How does a binder grip a surface where greasy side chains lie among charges of both signs? It must cover the hydrocarbon without stranding a polar group away from water. That is the problem posed by this site on an archaeal ParE toxin, from the type II toxin-antitoxin system parDE. Every structure and outcome here is a computed prediction, and none comes from an assay.

The target: MPDERIRKVVFLDKKVEAAYLKLADATSEEQRLHSQLEEAFKELKKSNERGIKIPSKLWPKEYARLGIDNLWKYDMDNGWRLIYTLSGDKIEVMVIILEWFGHKEYAKRFGYKVG

The starting nanobody: EVQLVESGGGLVQTGDSLRLSCAASGSIDDSYVVAWFRQAPGKQRELVARVLSSGAIQYADFAKVRFTISRDTAKQTVYLQMSSLRPEDTAVYYCAVFRGFEGYWGQGTQVTVSS

Co-folded model of the target and the binder:
Amino acid sequence: MPDERIRKVVFLDKKVEAAYLKLADATSEEQRLHSQLEEAFKELKKSNERGIKIPSKLWPKEYARLGIDNLWKYDMDNGWRLIYTLSGDKIEVMVIILEWFGHKEYAKRFGYKVG
Amino acid sequence: EVQLVESGGGLVQTGDSLRLSCAASGSIDDSYVVAWFRQAPGKQRELVARVLSSGAIQYADFAKVRFTISRDTAKQTVYLQMSSLRPEDTAVYYCAVFRGFEGYWGQGTQVTVSS
Repeated sequence: MPDERIRKVVFLDKKVEAAYLKLADATSEEQRLHSQLEEAFKELKKSNERGIKIPSKLWPKEYARLGIDNLWKYDMDNGWRLIYTLSGDKIEVMVIILEWFGHKEYAKRFGYKVG
Repeated sequence: EVQLVESGGGLVQTGDSLRLSCAASGSIDDSYVVAWFRQAPGKQRELVARVLSSGAIQYADFAKVRFTISRDTAKQTVYLQMSSLRPEDTAVYYCAVFRGFEGYWGQGTQVTVSS
């Protein structure tokens, strides 16, 4: 049987939560992003394997300061990526939402070369 | 602008309990993530426990049964109640607070657990 634990999606902090909620009432593009994030949260409640684990050697330094020990991405439409970390015990898993990026900002944050 | 001061560490025996306190000199409200970390000699700093802005609590595996993190926003204080202490819990314990990627750290308090 796959993982039977109860899965919850939570935001790292109120700043991240407010940024998510604000998208719902903004431009059409932002509302589409809100819908994509909402779908991503639903998918991540199903299984860890819906996203891709990021090897620790590839982590930006900003995440090390948060004291996390795993980092995951979930690919969305139009080059958007959702970044999260998992925490759990025998009964439940928390999907902790850290941030999200479009392709250009993701490449900048993760240090991809542009040339 | 947040300064953090830990207290409550000391030398104790296996099986003892200890309560660590972390006093914040700047204003921290419920938008901050609060956490305890520890670092044993020659080891990397590791998460002990974290309270997310939502109130959700993340514990490291070694801490889930024996340690309890809490916060008192009115007193600007974060606590770590440790019970059933073992020699492997010997470390410098650090308080930290985060909002986004902006983080503040205390100087640490030594906990030494003898056999």

Residues are numbered sequentially along each chain, without an antibody numbering scheme. Substitutions are always in the binder, and each design is compared with the parent, the best design so far.

## Position 50

Can CDR2 spare an arginine? p.Arg50Gly removes a hydrogen bond to the backbone of target Leu66. Predicted binding is reduced, and the design has no reliable pose. Glycine probably leaves that backbone without a partner.

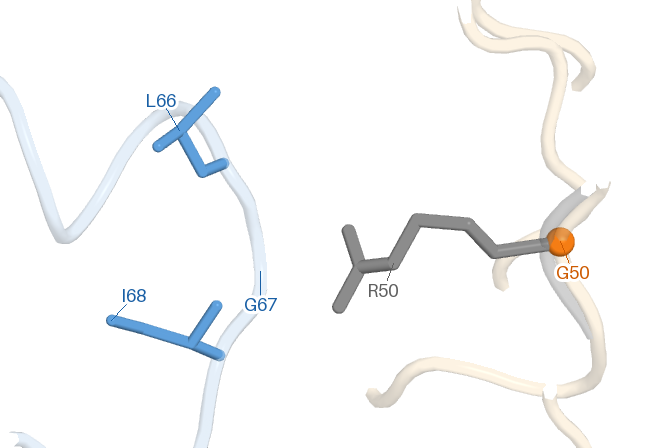
p.Arg50Gly is laid onto the parent's pose near Leu66, Gly67 and Ile68, with the old side chain gray, the new orange and target residues blue. Only one of the repeated predictions is pictured each time, with dashes for its possible hydrogen bonds; the description keeps to bonds found in a majority of the models.

## Position 31

Does one methyl group matter? p.Ser31Thr alters a CDR1 residue that only grazes target Asp13 and Lys14. Computed binding goes up, making this the parent. Threonine's contact is just as faint, while binder Phe37 gains target Leu66 and binder Gln58 loses its hydrogen bond to target Ser87. These contacts offer no clear explanation.

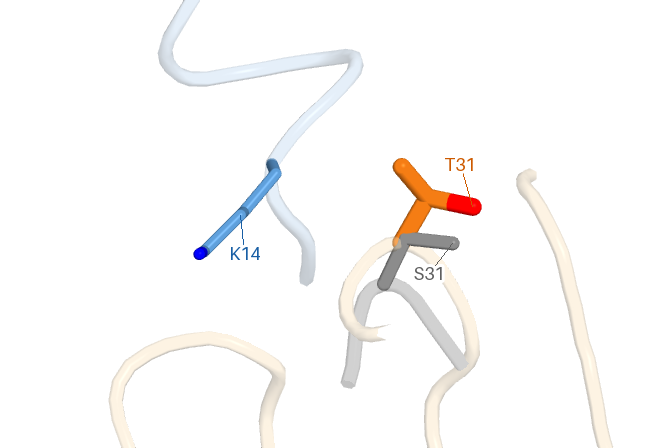
p.Ser31Thr is shown beside target Lys14.

## Positions 98 and 101

What do the CDR3 rings contribute? p.Phe98Ala and p.Phe101Met replace one lying against target Leu66 and another nestled among target Glu62, Tyr63, Leu66 and Glu99. The design is a far poorer predicted binder, with no dependable pose. Lost cover over Leu66 may be responsible, through either substitution.

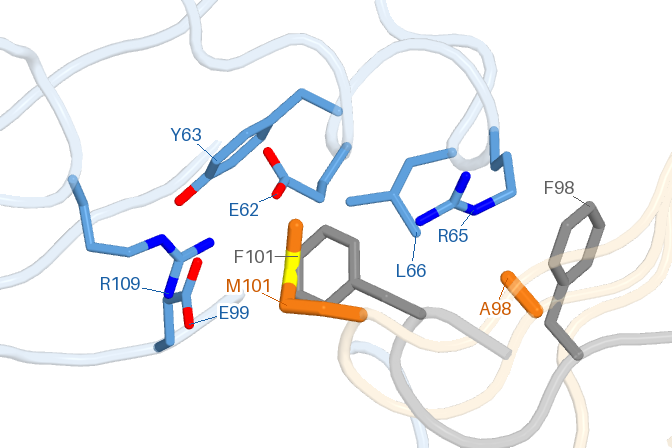
p.Phe98Ala and p.Phe101Met are shown with target Glu62, Tyr63, Leu66 and Glu99.

## Positions 50, 52 and 53

Can CDR2 be remodelled with p.Arg50Ser, p.Leu52Ile and p.Ser53Gly? Arg50 bonds to the backbone of target Leu66, Leu52 touches target Ile96, and Ser53 meets target Asp13 and Lys14, bonding to the latter's backbone. Computed binding goes down sharply, leaving the pose uncertain. Losing arginine again is a plausible cause, though not an isolated one.

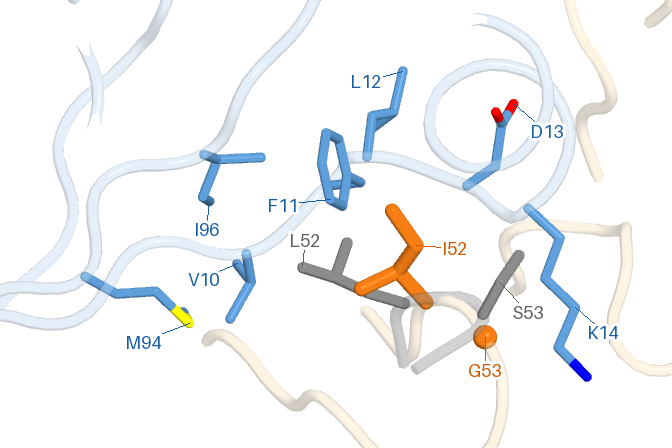
p.Leu52Ile and p.Ser53Gly are laid onto the parent's pose near target Asp13, Lys14 and Ile96.

## Position 58

Would a greasier side chain suit target Ser87 and Ile96? p.Gln58Met replaces the amide resting on them. The change is computed to be strongly unfavorable. Methionine keeps both neighbors, binder Lys64 gains target Asp89, and binder Phe98 leaves target Leu66. So small a rearrangement hardly explains the drop.

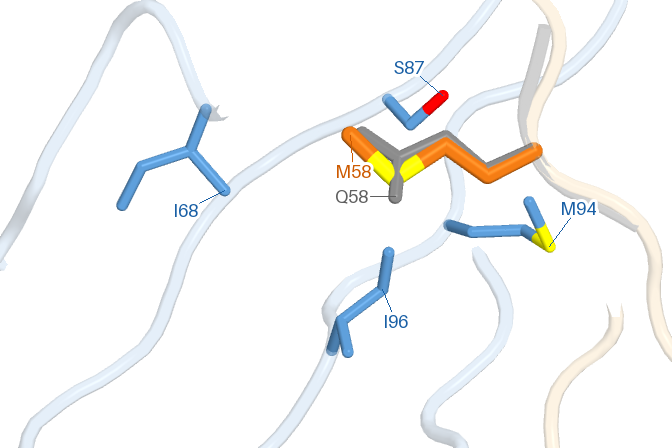
p.Gln58Met is shown with target Ser87 and Ile96.

## Positions 53, 98 and 100

What follows from p.Ser53Asn, p.Phe98Leu and p.Gly100Ser? Ser53 meets target Asp13 and Lys14, Phe98 covers target Leu66, and Gly100's backbone bonds to Asp13. Predicted binding is essentially unchanged, so the parent stays. Asn53 adds backbone hydrogen bonds with target Phe11 and Leu12 and a bond to target Glu17. Ser100 keeps the Asp13 bond, but Leu98 merely brushes target Arg65. Gains and losses may cancel.

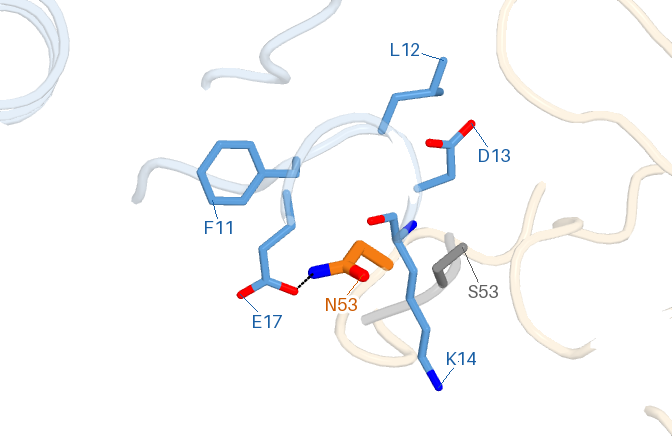
p.Ser53Asn is shown with target Phe11, Leu12, Lys14 and Glu17.

## Position 101

Must the residue among target Glu62, Tyr63, Leu66 and Glu99 be aromatic? p.Phe101Leu keeps it hydrophobic without the ring. This design is expected to be a much weaker binder, and its placement is uncertain. In this parent, the ring's larger surface may help hold the pose.

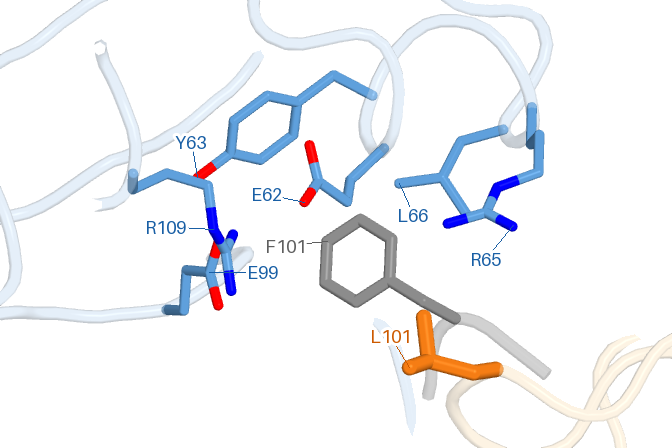
p.Phe101Leu is shown with target Glu62, Tyr63, Leu66 and Glu99.

## Positions 50 and 101

Will close chemical relatives serve? p.Arg50Lys changes the partner of target Leu66's backbone, and p.Phe101Trp enlarges the ring beside target Glu62, Tyr63, Leu66 and Glu99. Predicted binding is greatly reduced, and no trustworthy pose emerges. Lysine may lack arginine's bonding geometry, or tryptophan may crowd the site.

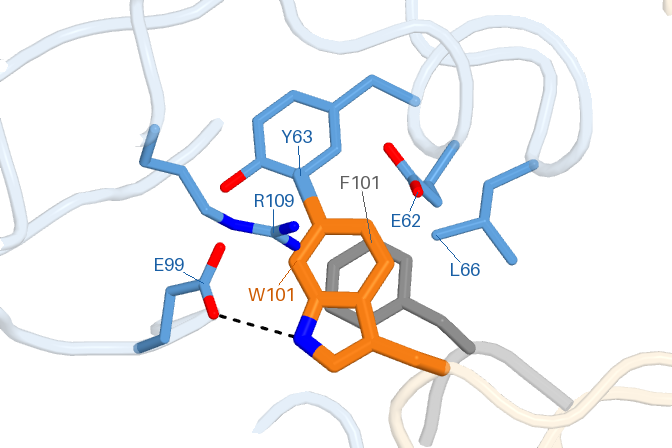
p.Phe101Trp is shown with target Glu62, Tyr63, Leu66 and Glu99.

## Position 52

Is there room for a ring against target Ile96? p.Leu52Phe replaces the leucine resting there. Computed binding goes down steeply, without a convincing pose. A rigid ring probably fits poorly against this strand.

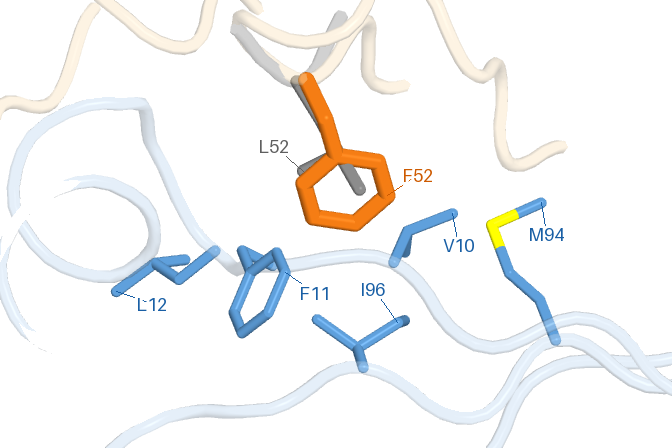
p.Leu52Phe is shown with target Val10, Leu12, Met94 and Ile96.

## Positions 53, 54 and 58

How do p.Ser53Ala, p.Ser54Arg and p.Gln58Met fare together? Ser53 meets target Asp13 and Lys14, Ser54 skims target Val10, and Gln58 touches target Ser87 and Ile96. Predicted binding is improved, and all three carry forward.

Ala53 makes backbone hydrogen bonds with target Phe11 and Leu12, Arg54 forms a salt bridge with target Glu17, and Met58 lies against target Ile68 and Ile96. Methionine alone was unfavorable, so the backbone pairing and matched charges are likelier sources of the gain.

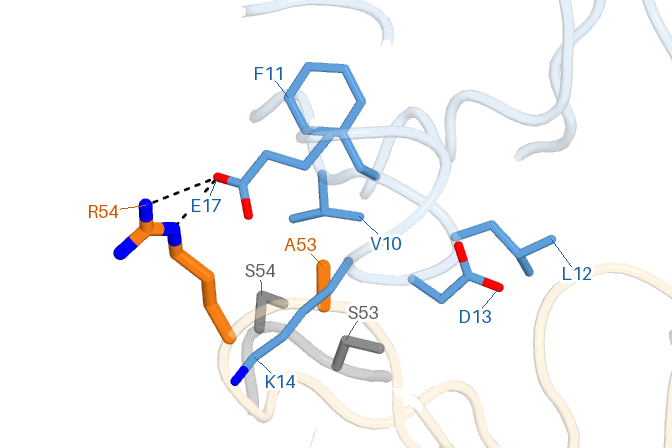
p.Ser53Ala and p.Ser54Arg are shown with target Phe11, Leu12 and Glu17.

## Positions 54 and 100

Are salt bridges interchangeable? p.Arg54Pro removes the one to target Glu17, while p.Gly100Glu puts an acid where the backbone bonds to target Asp13. The pair is computed to be highly unfavorable. Glu100 pairs with target Lys15 but loses the Asp13 bond, Pro54 scarcely reaches Glu17, and binder Ala53 loses its backbone bond to target Leu12. The new bridge apparently cannot repay these losses.

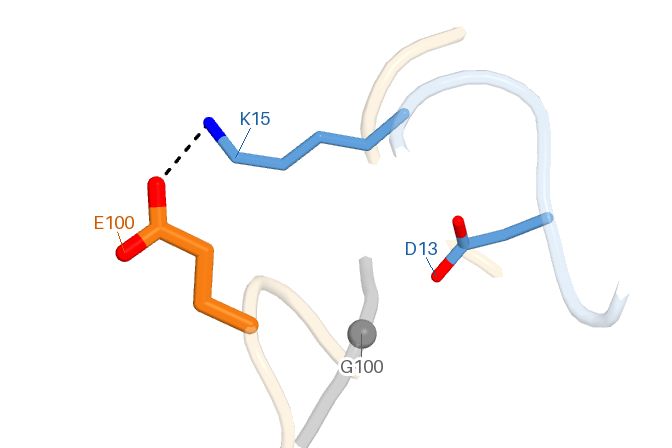
p.Gly100Glu is shown with target Asp13 and Lys15.

## Positions 54, 58 and 100

What about p.Arg54Asp, p.Met58Ile and p.Gly100Arg? Arg54 pairs with target Glu17, Met58 touches target Ile68 and Ile96, and Gly100 bonds to target Asp13. The result is a much poorer predicted binder that cannot be placed reliably. Aspartate could repel Glu17 and arginine could repel target Lys15, but the effects cannot be separated.

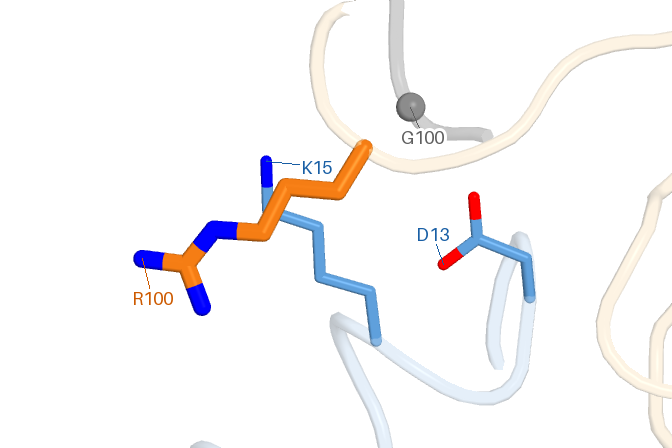
p.Gly100Arg is laid onto the parent's pose near target Asp13 and Lys15.

## Positions 33 and 99

What suits the neighborhood of an acid and a base? p.Val33Asn replaces hydrocarbon against target Asp13, and p.Arg99Tyr replaces a positive charge against target Lys15. The design is expected to be a stronger binder and becomes the parent. Asn33 hydrogen-bonds to Asp13 and touches target Leu12, Tyr99 rests on Lys15, and binder Phe98 regains target Leu66, lost in the previous parent. The new bond, relief of repulsion, or both may help.

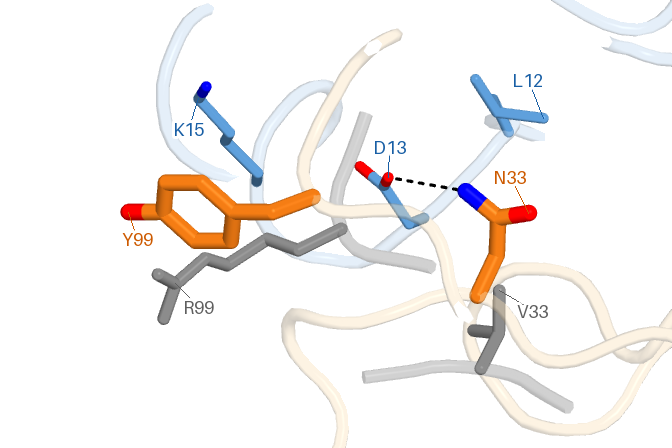
p.Val33Asn and p.Arg99Tyr are shown with target Leu12, Asp13 and Lys15.

## Positions 52 and 101

Do a shifted branch and an added hydroxyl help? p.Leu52Ile alters the contact with target Leu12, Met94 and Ile96, and p.Phe101Tyr the contact with target Leu12, Glu62, Tyr63, Leu66 and Glu99. Computed binding goes down. Tyr101 bonds to Glu99 but leaves Leu12, Ile52 trades Met94 for target Val10, and binder Asn33 loses its bond to target Asp13. One hydrogen bond seems to come at the cost of another.

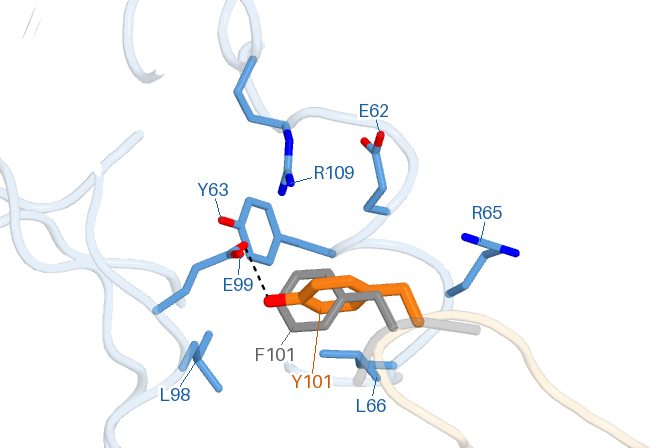
p.Phe101Tyr is shown with target Glu62, Tyr63, Leu66 and Glu99.

## Position 101 in the current parent

What does p.Phe101Leu do now, with the ring touching target Leu12, Glu62, Tyr63, Leu66 and Glu99? Predicted binding is improved, and leucine is kept. It holds all those neighbors except Leu12, and binder Thr31 settles against target Lys14. The same substitution was strongly unfavorable earlier, so perhaps the contacts acquired since then secure the pose without the ring.

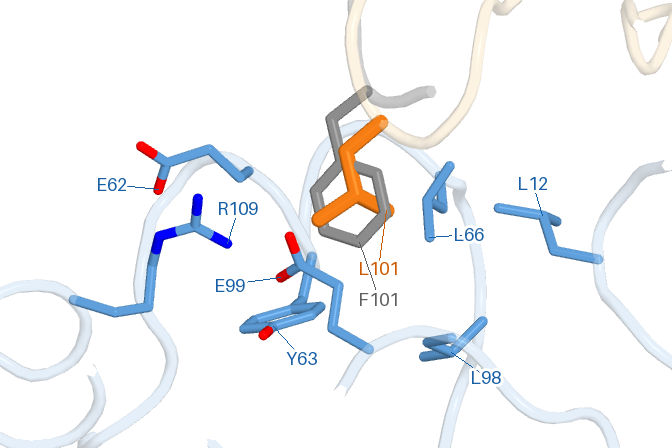
p.Phe101Leu is shown with target Leu12, Tyr63, Leu66 and Glu99.

## Positions 30 and 98

How do p.Asp30Asn and p.Phe98Tyr affect a salt bridge to target Lys14 and a contact with target Leu66, respectively? Predicted binding is sharply reduced, and the pose shifts. Asn30 has no stable partner. Tyr98 bonds to Leu66's backbone, while binder Arg50 loses its bond there. The missing charge or a competing hydroxyl could be responsible.

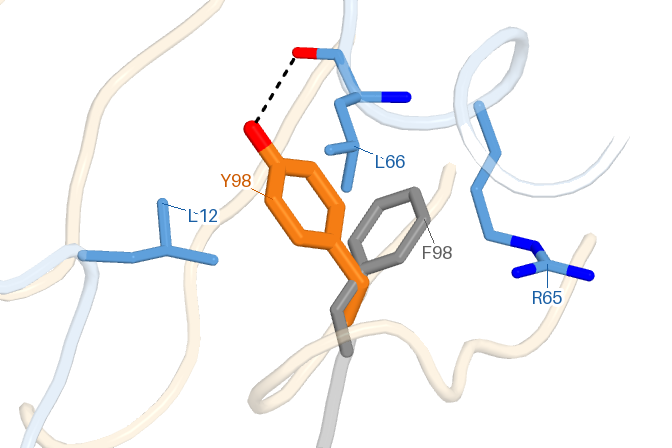
p.Phe98Tyr is shown with target Leu12, Arg65 and Leu66.

## Positions 30, 32 and 101

Can the interface accommodate p.Asp30Arg, p.Tyr32Phe and p.Leu101Gln? Asp30 pairs with target Lys14, Tyr32 grazes target Asp13, and Leu101 sits among target Glu62, Tyr63, Leu66 and Glu99. The design is expected to be a far weaker binder, with no credible pose. Like charges at Lys14 and an amide against Leu66 are both suspects.

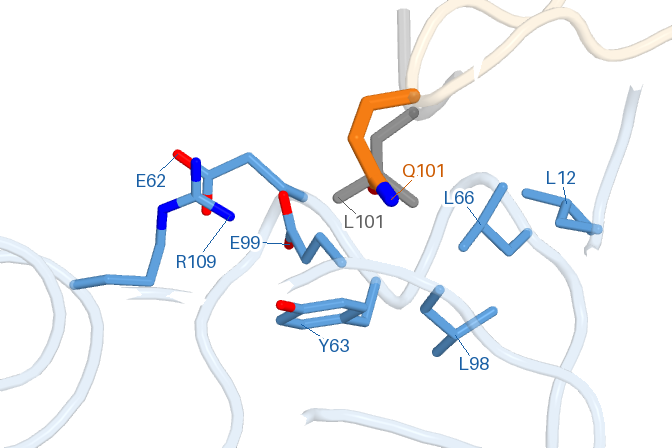
p.Leu101Gln is shown with target Glu62, Tyr63, Leu66 and Glu99.

## Position 99

Will any neutral side chain do against target Lys15? p.Tyr99Ile replaces the ring resting there. This is a poorer predicted binder. Isoleucine still touches Lys15, so the contacts do not explain it, though an aromatic face may suit lysine's charge better.

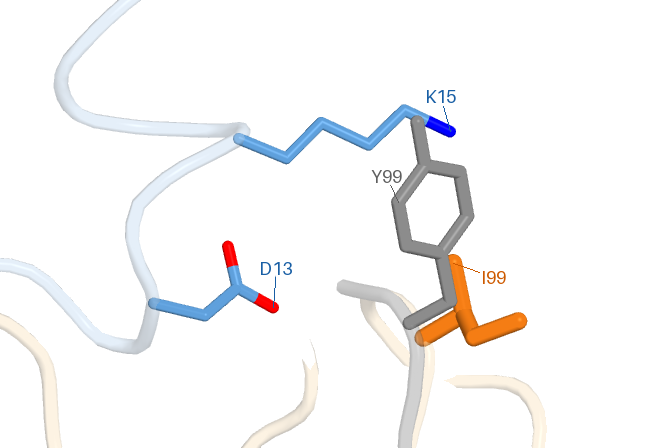
p.Tyr99Ile is shown with target Asp13 and Lys15.

## Position 33

Is it size or polarity that counts? p.Asn33Leu replaces an amide that touches target Leu12 and bonds to target Asp13 with similarly sized hydrocarbon. Computed binding goes down markedly. Leu33 hardly reaches Leu12 and cannot bond to Asp13, while binder Thr31 leaves target Lys14 and binder Leu101 leaves target Glu99. The amide probably helps position the binder.

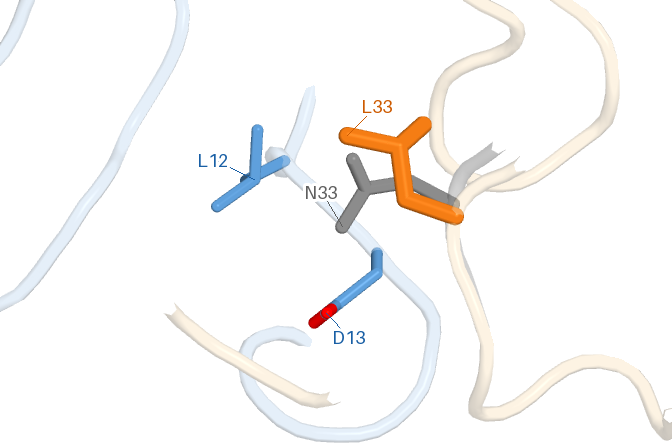
p.Asn33Leu is shown with target Leu12 and Asp13.

## What the target asks of a binder

The best design carries p.Ser31Thr, p.Val33Asn, p.Ser53Ala, p.Ser54Arg, p.Gln58Met, p.Arg99Tyr and p.Phe101Leu. It is a far better predicted binder than the start, with a confidently modelled interface.

Its sequence: EVQLVESGGGLVQTGDSLRLSCAASGSIDDTYNVAWFRQAPGKQRELVARVLARGAIMYADFAKVRFTISRDTAKQTVYLQMSSLRPEDTAVYYCAVFYGLEGYWGQGTQVTVSS

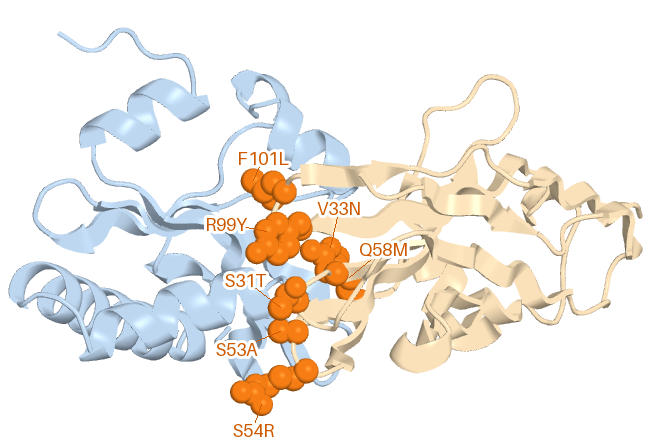
The final complex shows the target in pale blue, the binder in pale orange and the substituted side chains as orange spheres.

Along the target's polar stretch, the predictions favor matched partners: binder Asp30 for Lys14, Arg54 for Glu17, Asn33 and the Gly100 backbone for Asp13, and Tyr99 for Lys15. Binder Ala53 pairs with the backbone of target Phe11 and Leu12.

Around target Leu66, they favor binder Arg50 bonding to the backbone and hydrophobic cover from Phe37, Phe98 and Leu101. Target Ile96 takes binder Leu52 and Met58, although Met58 and Leu101 appear in improved designs only alongside other changes.

They disfavor losing Arg50, a ring at binder position 52, leucine at 33 and isoleucine at 99. Less certainly, since these came in combinations, they argue against removing the charges at 30 and 54, adding charge at 100, or placing polar groups at 98 and 101.